The site on bacterial catechol 2,3-dioxygenase posed an awkward chemical problem. Much of it was helical surface made of small nonpolar residues, alanine above all, which offer a partner little to grip. Among them lay charged side chains that are costly to pull away from water. A 76-residue minibinder had to cope with both. All structures and binding effects described here were computed, and none was measured.

Target sequence: MFSHVTVGCTDLPRAAAFYDALLAPLGLERRPVTPDGGPEAACWVAPGQALPRFYVYIPLDGEPASAGNGSMVAFNAASAVAVNAAHEAALRHGGRDEGPPGPRPRYGHGYYGAYLRDPDGNKIHVAYRGDIRAD

Starting binder sequence: MELTIKNITPNSAEFKHNGDVKFVLYRTPKSPDDYEWILMAEDEGRVLEIDGKLSVEEAIEKAKKYLEEKGYKVTQ

In silico complex, binder last:
């Protein structure tokens, strides 16, 4: 479906530390970014996968990054424990709580999720869909 | 309780009982240029911190010893 998704930041080391912490319990890993003349960025993928990629970058125009109103990146979690771990790790690394981990039955049986903001105000969701089995 | 280790990545692993994840092991930043492994329990939060310089395989062995000391049987 996606090749990649990108969010902006103003302080790349800070943002990268946040996403390292958030994404590790979700099984995603840091991918080296080859310099290509584009904006400075950090990248994550699933192990052994070339795509999809999640990027955080400093916008080229030199203006401060801003969160888009009504936009949100949602990451899959394989378990409720992984949602809890990602949320706690995010809070320890400069994130803000926007909805604590818990069941969200309005979205389906077994739906368990949390909402956050990263250090730049980007809205993040982490979701475990218990009724859609990963096998 | 018997736990099976599944879904191992360089930075994470899951400890399951009857298909349910009871613990997640993951490697996370601790401070600039320093990392730690965390064993996260379903109902207890962080229960073990492990040297972040270890490989996932070495961290699994530390987590396995901890869980066996707590009375779990851990298989891979």

The binder met this surface with three strands and nearby loops. Each trial made one or two swaps in the reference, meaning the best design so far, beginning with the starting sequence.

## Trial 1: K22L

K22L seemed to leave predicted affinity intact, and the reference stayed as it was. The lysine, on the binder's third strand, only grazed target V81, and leucine did the same, so the greasier side chain gained nothing. Binder V21 lost its contact with target V81 at no evident cost.

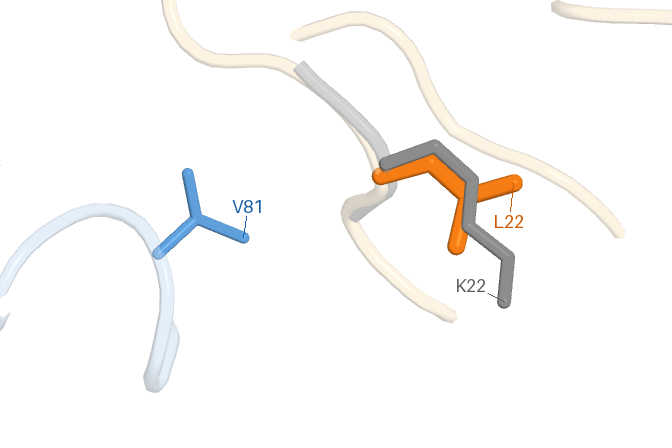
K22L beside target V81, with the old side chain in gray, the new one in orange and the target in blue. Throughout, dashed lines are the polar contacts of just the one model drawn; the discussion ignores those that don't recur across predictions.

## Trial 2: Y26N

With Y26N, the binder was predicted to hold the target far less tightly. The tyrosine, also on the third strand, had rested against target A24, P25 and A85, whereas the asparagine variant could not be placed reliably. A broad ring can cover several small nonpolar residues at once, and a short polar amide was probably a poor substitute.

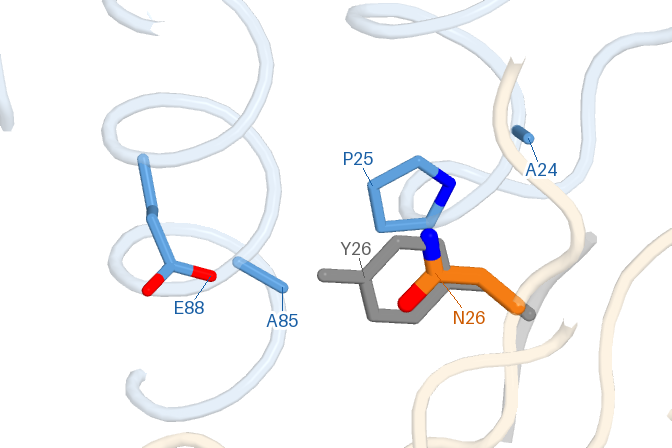
Y26N with target A24, P25, A85 and E88.

## Trial 3: R46E

R46E would probably compromise binding, according to the prediction. On the binder's fifth strand, arginine had lain against target E88 and R92, despite sharing the latter's charge. Glutamate formed a salt bridge with R92, but it gave up that packing and brought a negative charge near E88. The new charge pair apparently did not repay the loss.

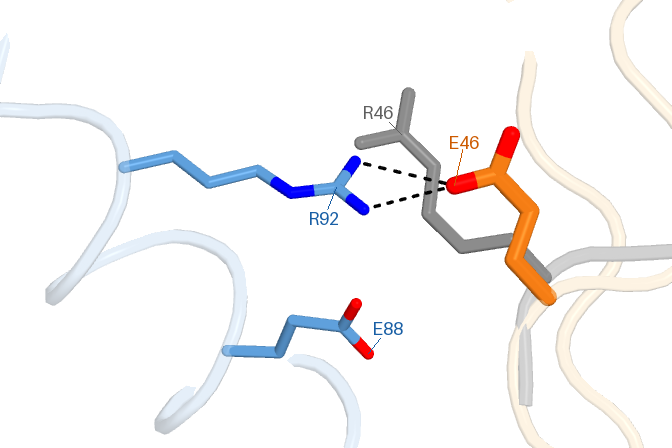
R46E with target E88 and R92.

## Trial 4: R27Q

R27Q seemed to make no real difference to computed affinity and was not kept. Both arginine and glutamine at this third-strand position merely brushed target A24, suggesting that the charge mattered little. Elsewhere, binder N11 gained a hydrogen bond to the backbone of target L28, without a clear benefit.

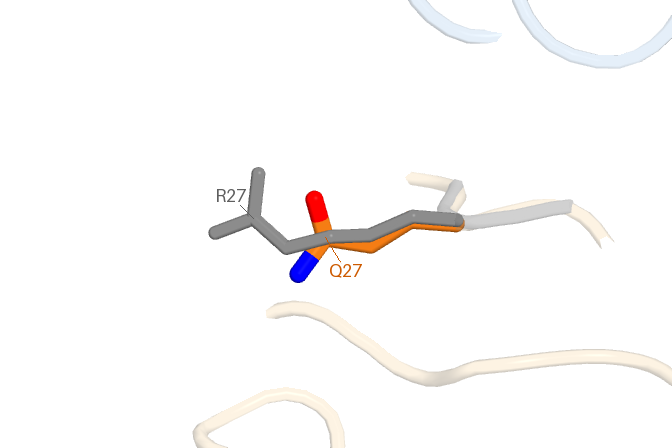
R27Q, with no target residue close enough to be drawn.

## Trial 5: E42L

With E42L, the modelled binder appeared to bind much less tightly. The glutamate sat in a binder loop against target V81, and the leucine variant had no dependable binding position. Leucine would ordinarily suit a valine neighbour, so that contact did not explain the result. Perhaps the loop needed a polar residue facing water.

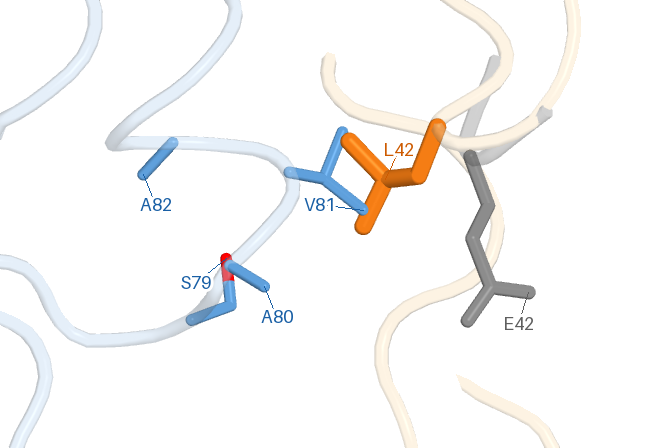
E42L, laid onto the earlier design's pose, with target S79, A80, V81 and A82.

## Trial 6: T9F+V21L

T9F+V21L was expected to compromise binding severely. Binder T9, in a loop, had touched target P47, while binder V21, on the third strand, had met target S79 and V81. With both enlarged, the arrangement of the complex became uncertain. Crowding was a plausible cause, although neither swap could be blamed individually.

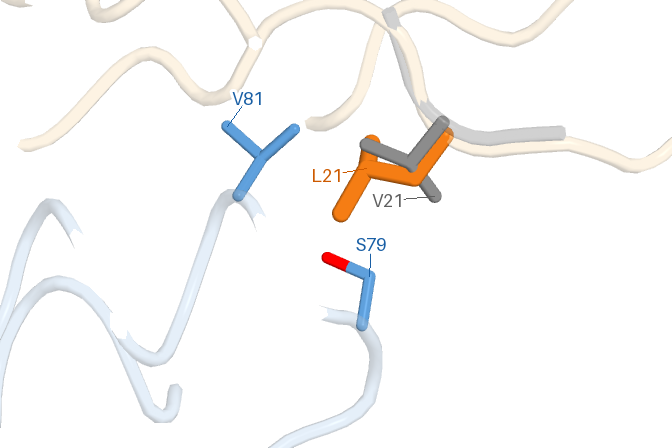
V21L with target S79 and V81.

## Trial 7: P29L+A41I

P29L+A41I seemed to diminish predicted affinity sharply. P29, on the binder's third strand, had nestled against target D20 and A21 and made a backbone hydrogen bond to target H93. Binder A41, on the fourth strand, had scarcely reached target V81. No trustworthy complex emerged for the variant, which could have reflected the loss of proline's rigid ring, the bulk of isoleucine, or both.

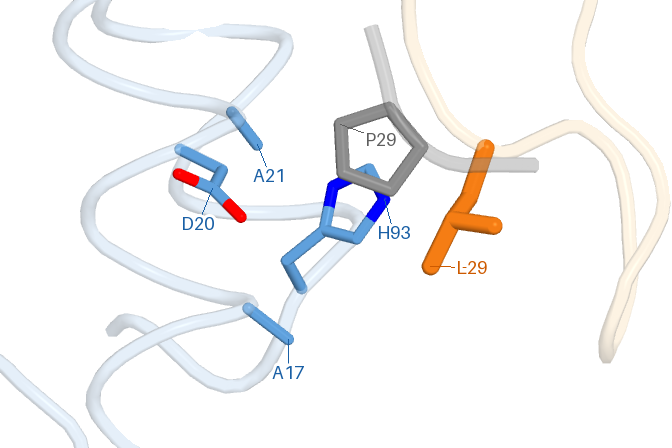
P29L with target A17, D20, A21 and H93.

## Trial 8: Y26R+P29Q

With Y26R+P29Q, the binder appeared to bind far more weakly in the prediction. The swaps removed two rings that had together covered target D20, A21, A24, P25 and A85, and the variant found no convincing fit. Flexible polar side chains probably suited this mostly nonpolar stretch poorly, though their separate effects remained unknown.

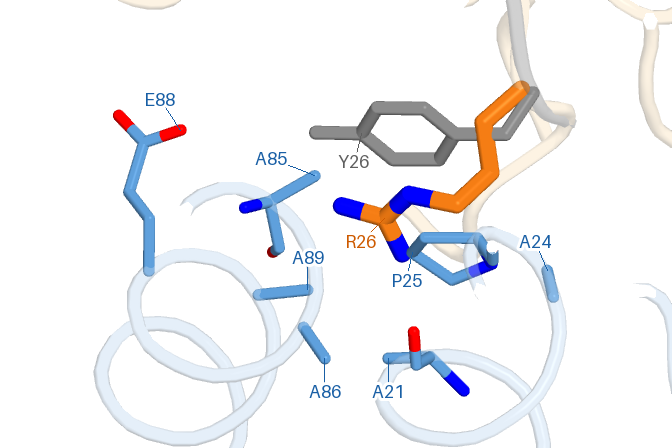
Y26R, laid onto the earlier design's pose, with target residues including A24, P25, A85 and E88.

## Trial 9: P29K

If P29K were made alone, binding would be expected to suffer. Lysine kept the backbone hydrogen bond to target H93 but lost proline's contacts with target D20 and A21, and binder V21 slipped off target V81. The nearby aspartate provided no salt bridge. This suggested that proline contributed through its compact shape, beyond the backbone bond.

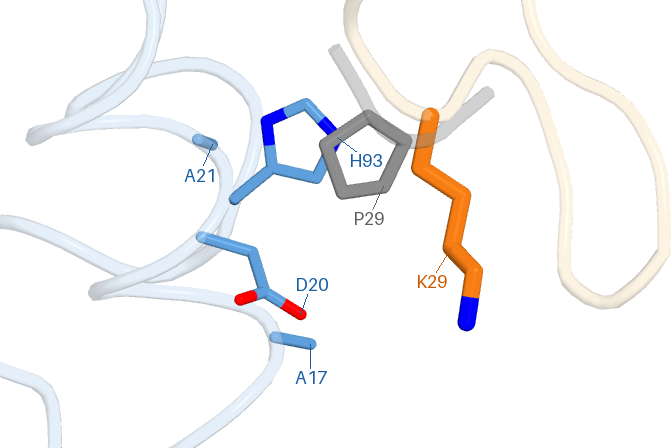
P29K with target A17, D20, A21 and H93.

## Trial 10: A41V

A41V seemed to diminish computed affinity. Valine, like alanine, made only glancing contact with target V81, and binder V21 again lost its hold on that residue. The same loss had been harmless with K22L, so the contacts left this decline unexplained.

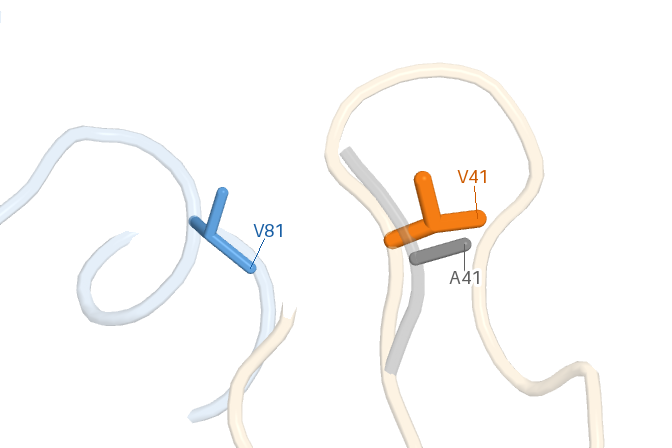
A41V with target V81.

## Trial 11: M40F

With M40F, the binder was predicted to bind more tightly, and this variant became the reference. Methionine, on the binder's fourth strand, had contacted target V81, A85 and E88. Phenylalanine kept the last two and met target N84 in place of V81. Its flat, rigid ring may have made a better lid over the small A85 and the flanking side chains, with less flexibility to lose on binding.

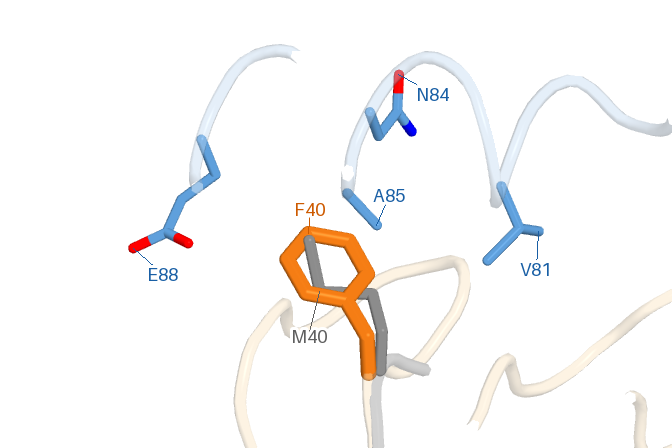
M40F with target V81, N84, A85 and E88.

## Trial 12: Y26T+F40Y

Y26T+F40Y would probably weaken binding greatly, the prediction indicated. Threonine retained only target P25 from the patch that binder Y26 had covered, and binder V24 lost target A82. The new tyrosine at binder position 40 stayed against target A85 and E88 and hydrogen-bonded to E88, but no longer met N84. Binder E36 also gained a salt bridge with target R92.

The added polar bonds apparently could not make up for the lost packing. Removing the ring at position 26 was a reasonable suspect, given Y26N, but F40Y was never tested alone.

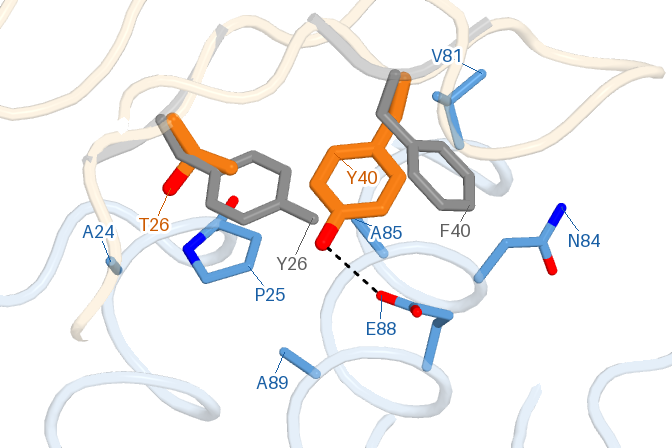
Y26T+F40Y with target residues including A24, P25, N84, A85 and E88.

## Trial 13: R46D

R46D seemed to cut predicted affinity steeply. In the current reference, binder R46 lay along target E88 and R92 and also formed a salt bridge with E88. Aspartate paired with R92 instead, lost the packing and placed its charge near the like charge of E88. New contacts from binder P10 to target P47 and from binder F40 to target V81 did not rescue it. Aspartate was probably too short to cover the surface that arginine had.

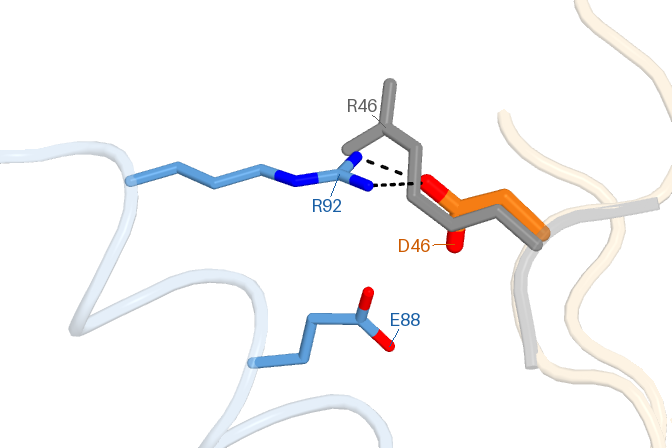
R46D with target E88 and R92.

## Trial 14: Y26F+A41V

With Y26F+A41V, the modelled binder appeared to hold the target less tightly. Phenylalanine preserved the contacts with target A24, P25 and A85, and valine again only skimmed target V81. Binder V21 and E42, however, both came away from V81. Since A41V had already been unfavorable alone, the result did not establish that the tyrosine's hydroxyl was needed.

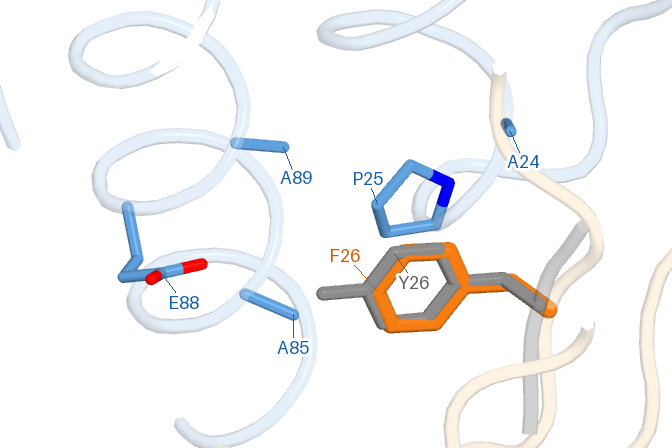
Y26F with target A24, P25, A85, E88 and A89.

## Trial 15: Y35E

Y35E was expected to improve binding, and it joined M40F in the reference. The tyrosine, on the binder's fourth strand, had made marginal contact with target D20, and glutamate had no consistent partner on the target. Direct contacts therefore did not account for the gain. An effect on the binder's own fold or surface charge was possible.

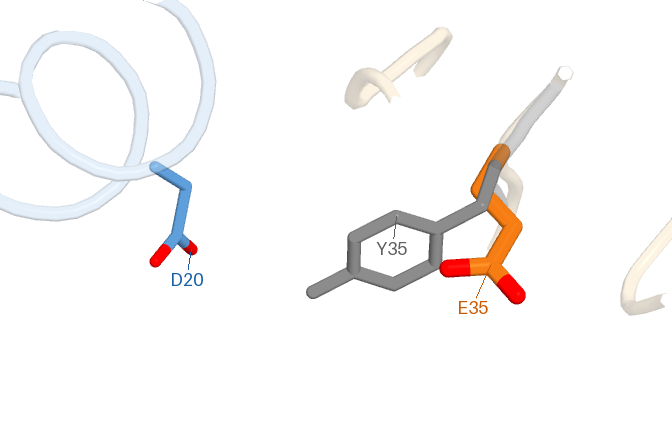
Y35E with target D20.

## Trial 16: T9L+V24M

T9L+V24M seemed to enhance predicted affinity, and both swaps were carried forward. In the binder loop, leucine settled against target G27, whereas threonine had touched target P47. On the third strand, methionine kept valine's contacts with target V81 and A82 and extended to target P25.

A long, flexible nonpolar chain plausibly helped span those helical patches, while glycine, having no side chain, could let leucine approach closely. Because the swaps came together, the gain could not be assigned to either.

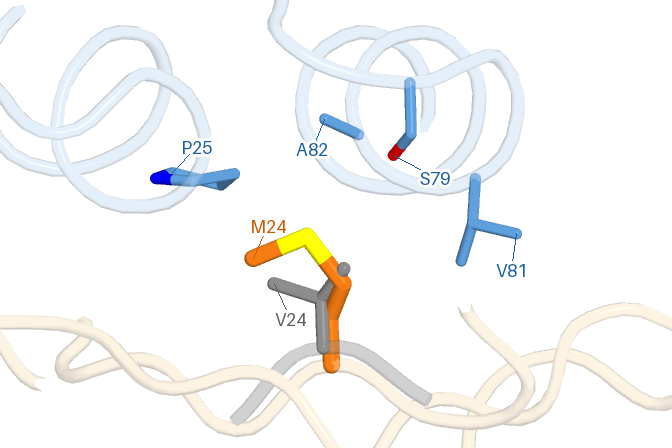
V24M with target P25, S79, V81 and A82.

## Trial 17: R46D

With R46D, now made in the updated reference, the binder was predicted to bind far less tightly, and the swap was dropped. Aspartate again paired with target R92 while giving up arginine's packing and its salt bridge to target E88. Binder L9, P10 and N11 also lost their packing against target G27, P47 and A24, respectively. No close repulsion with E88 appeared this time, so the loss of arginine's long reach was the better explanation across all the acidic replacements.

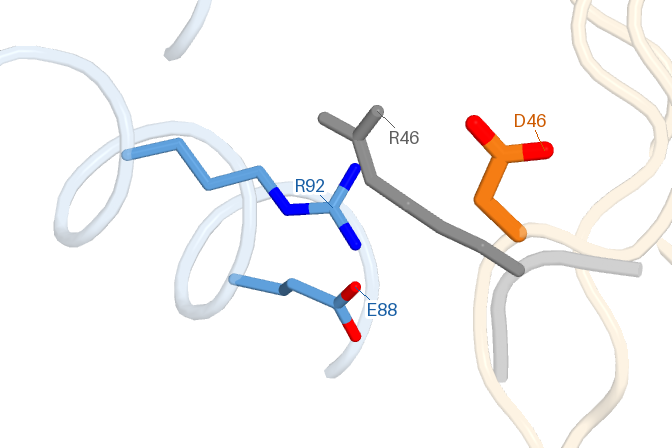
R46D beside target E88 and R92.

## What the target wanted

The best design overall came from trial 16 and carried T9L+V24M+Y35E+M40F. It was predicted to bind far better than the starting binder, with a confidently modelled interface.

Final binder sequence: MELTIKNILPNSAEFKHNGDVKFMLYRTPKSPDDEEWILFAEDEGRVLEIDGKLSVEEAIEKAKKYLEEKGYKVTQ

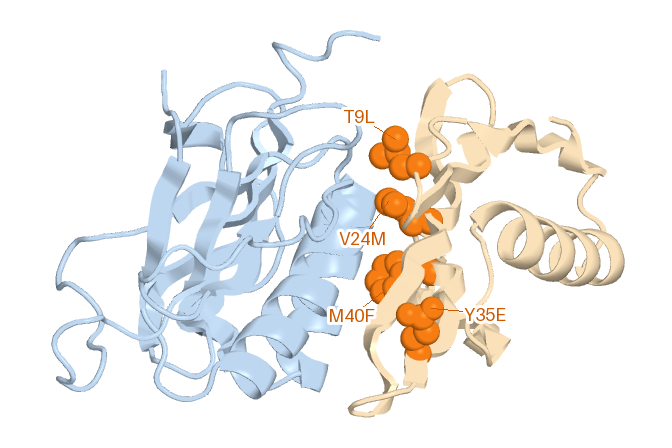
The whole final complex, with the target in pale blue, the binder in pale orange and the side chains that differ from the start as orange spheres.

The predictions favored broad coverage of the target's small nonpolar residues. Aromatic rings served at the centre, with binder Y26 over target A24, P25 and A85, and binder F40 over target N84, A85 and E88. Methionine at binder position 24 and leucine at position 9 were favored as a pair. Around them, the preferred binder had a compact proline at 29 against target D20 and A21, and a long arginine at 46 that lay along target E88 and R92 and paired with E88. It kept V21 and E42 beside target V81 and a small alanine at 41, and it benefited from glutamate at 35 for reasons the contacts did not reveal.

The predictions argued against trading the rings at binder positions 26 and 29 for polar side chains, enlarging A41, putting leucine at 42, or combining phenylalanine at 9 with leucine at 21. They also disfavored an acid at 46, however inviting target R92 looked. On this surface, new salt bridges that came with a loss of close packing consistently went with weaker predicted binding.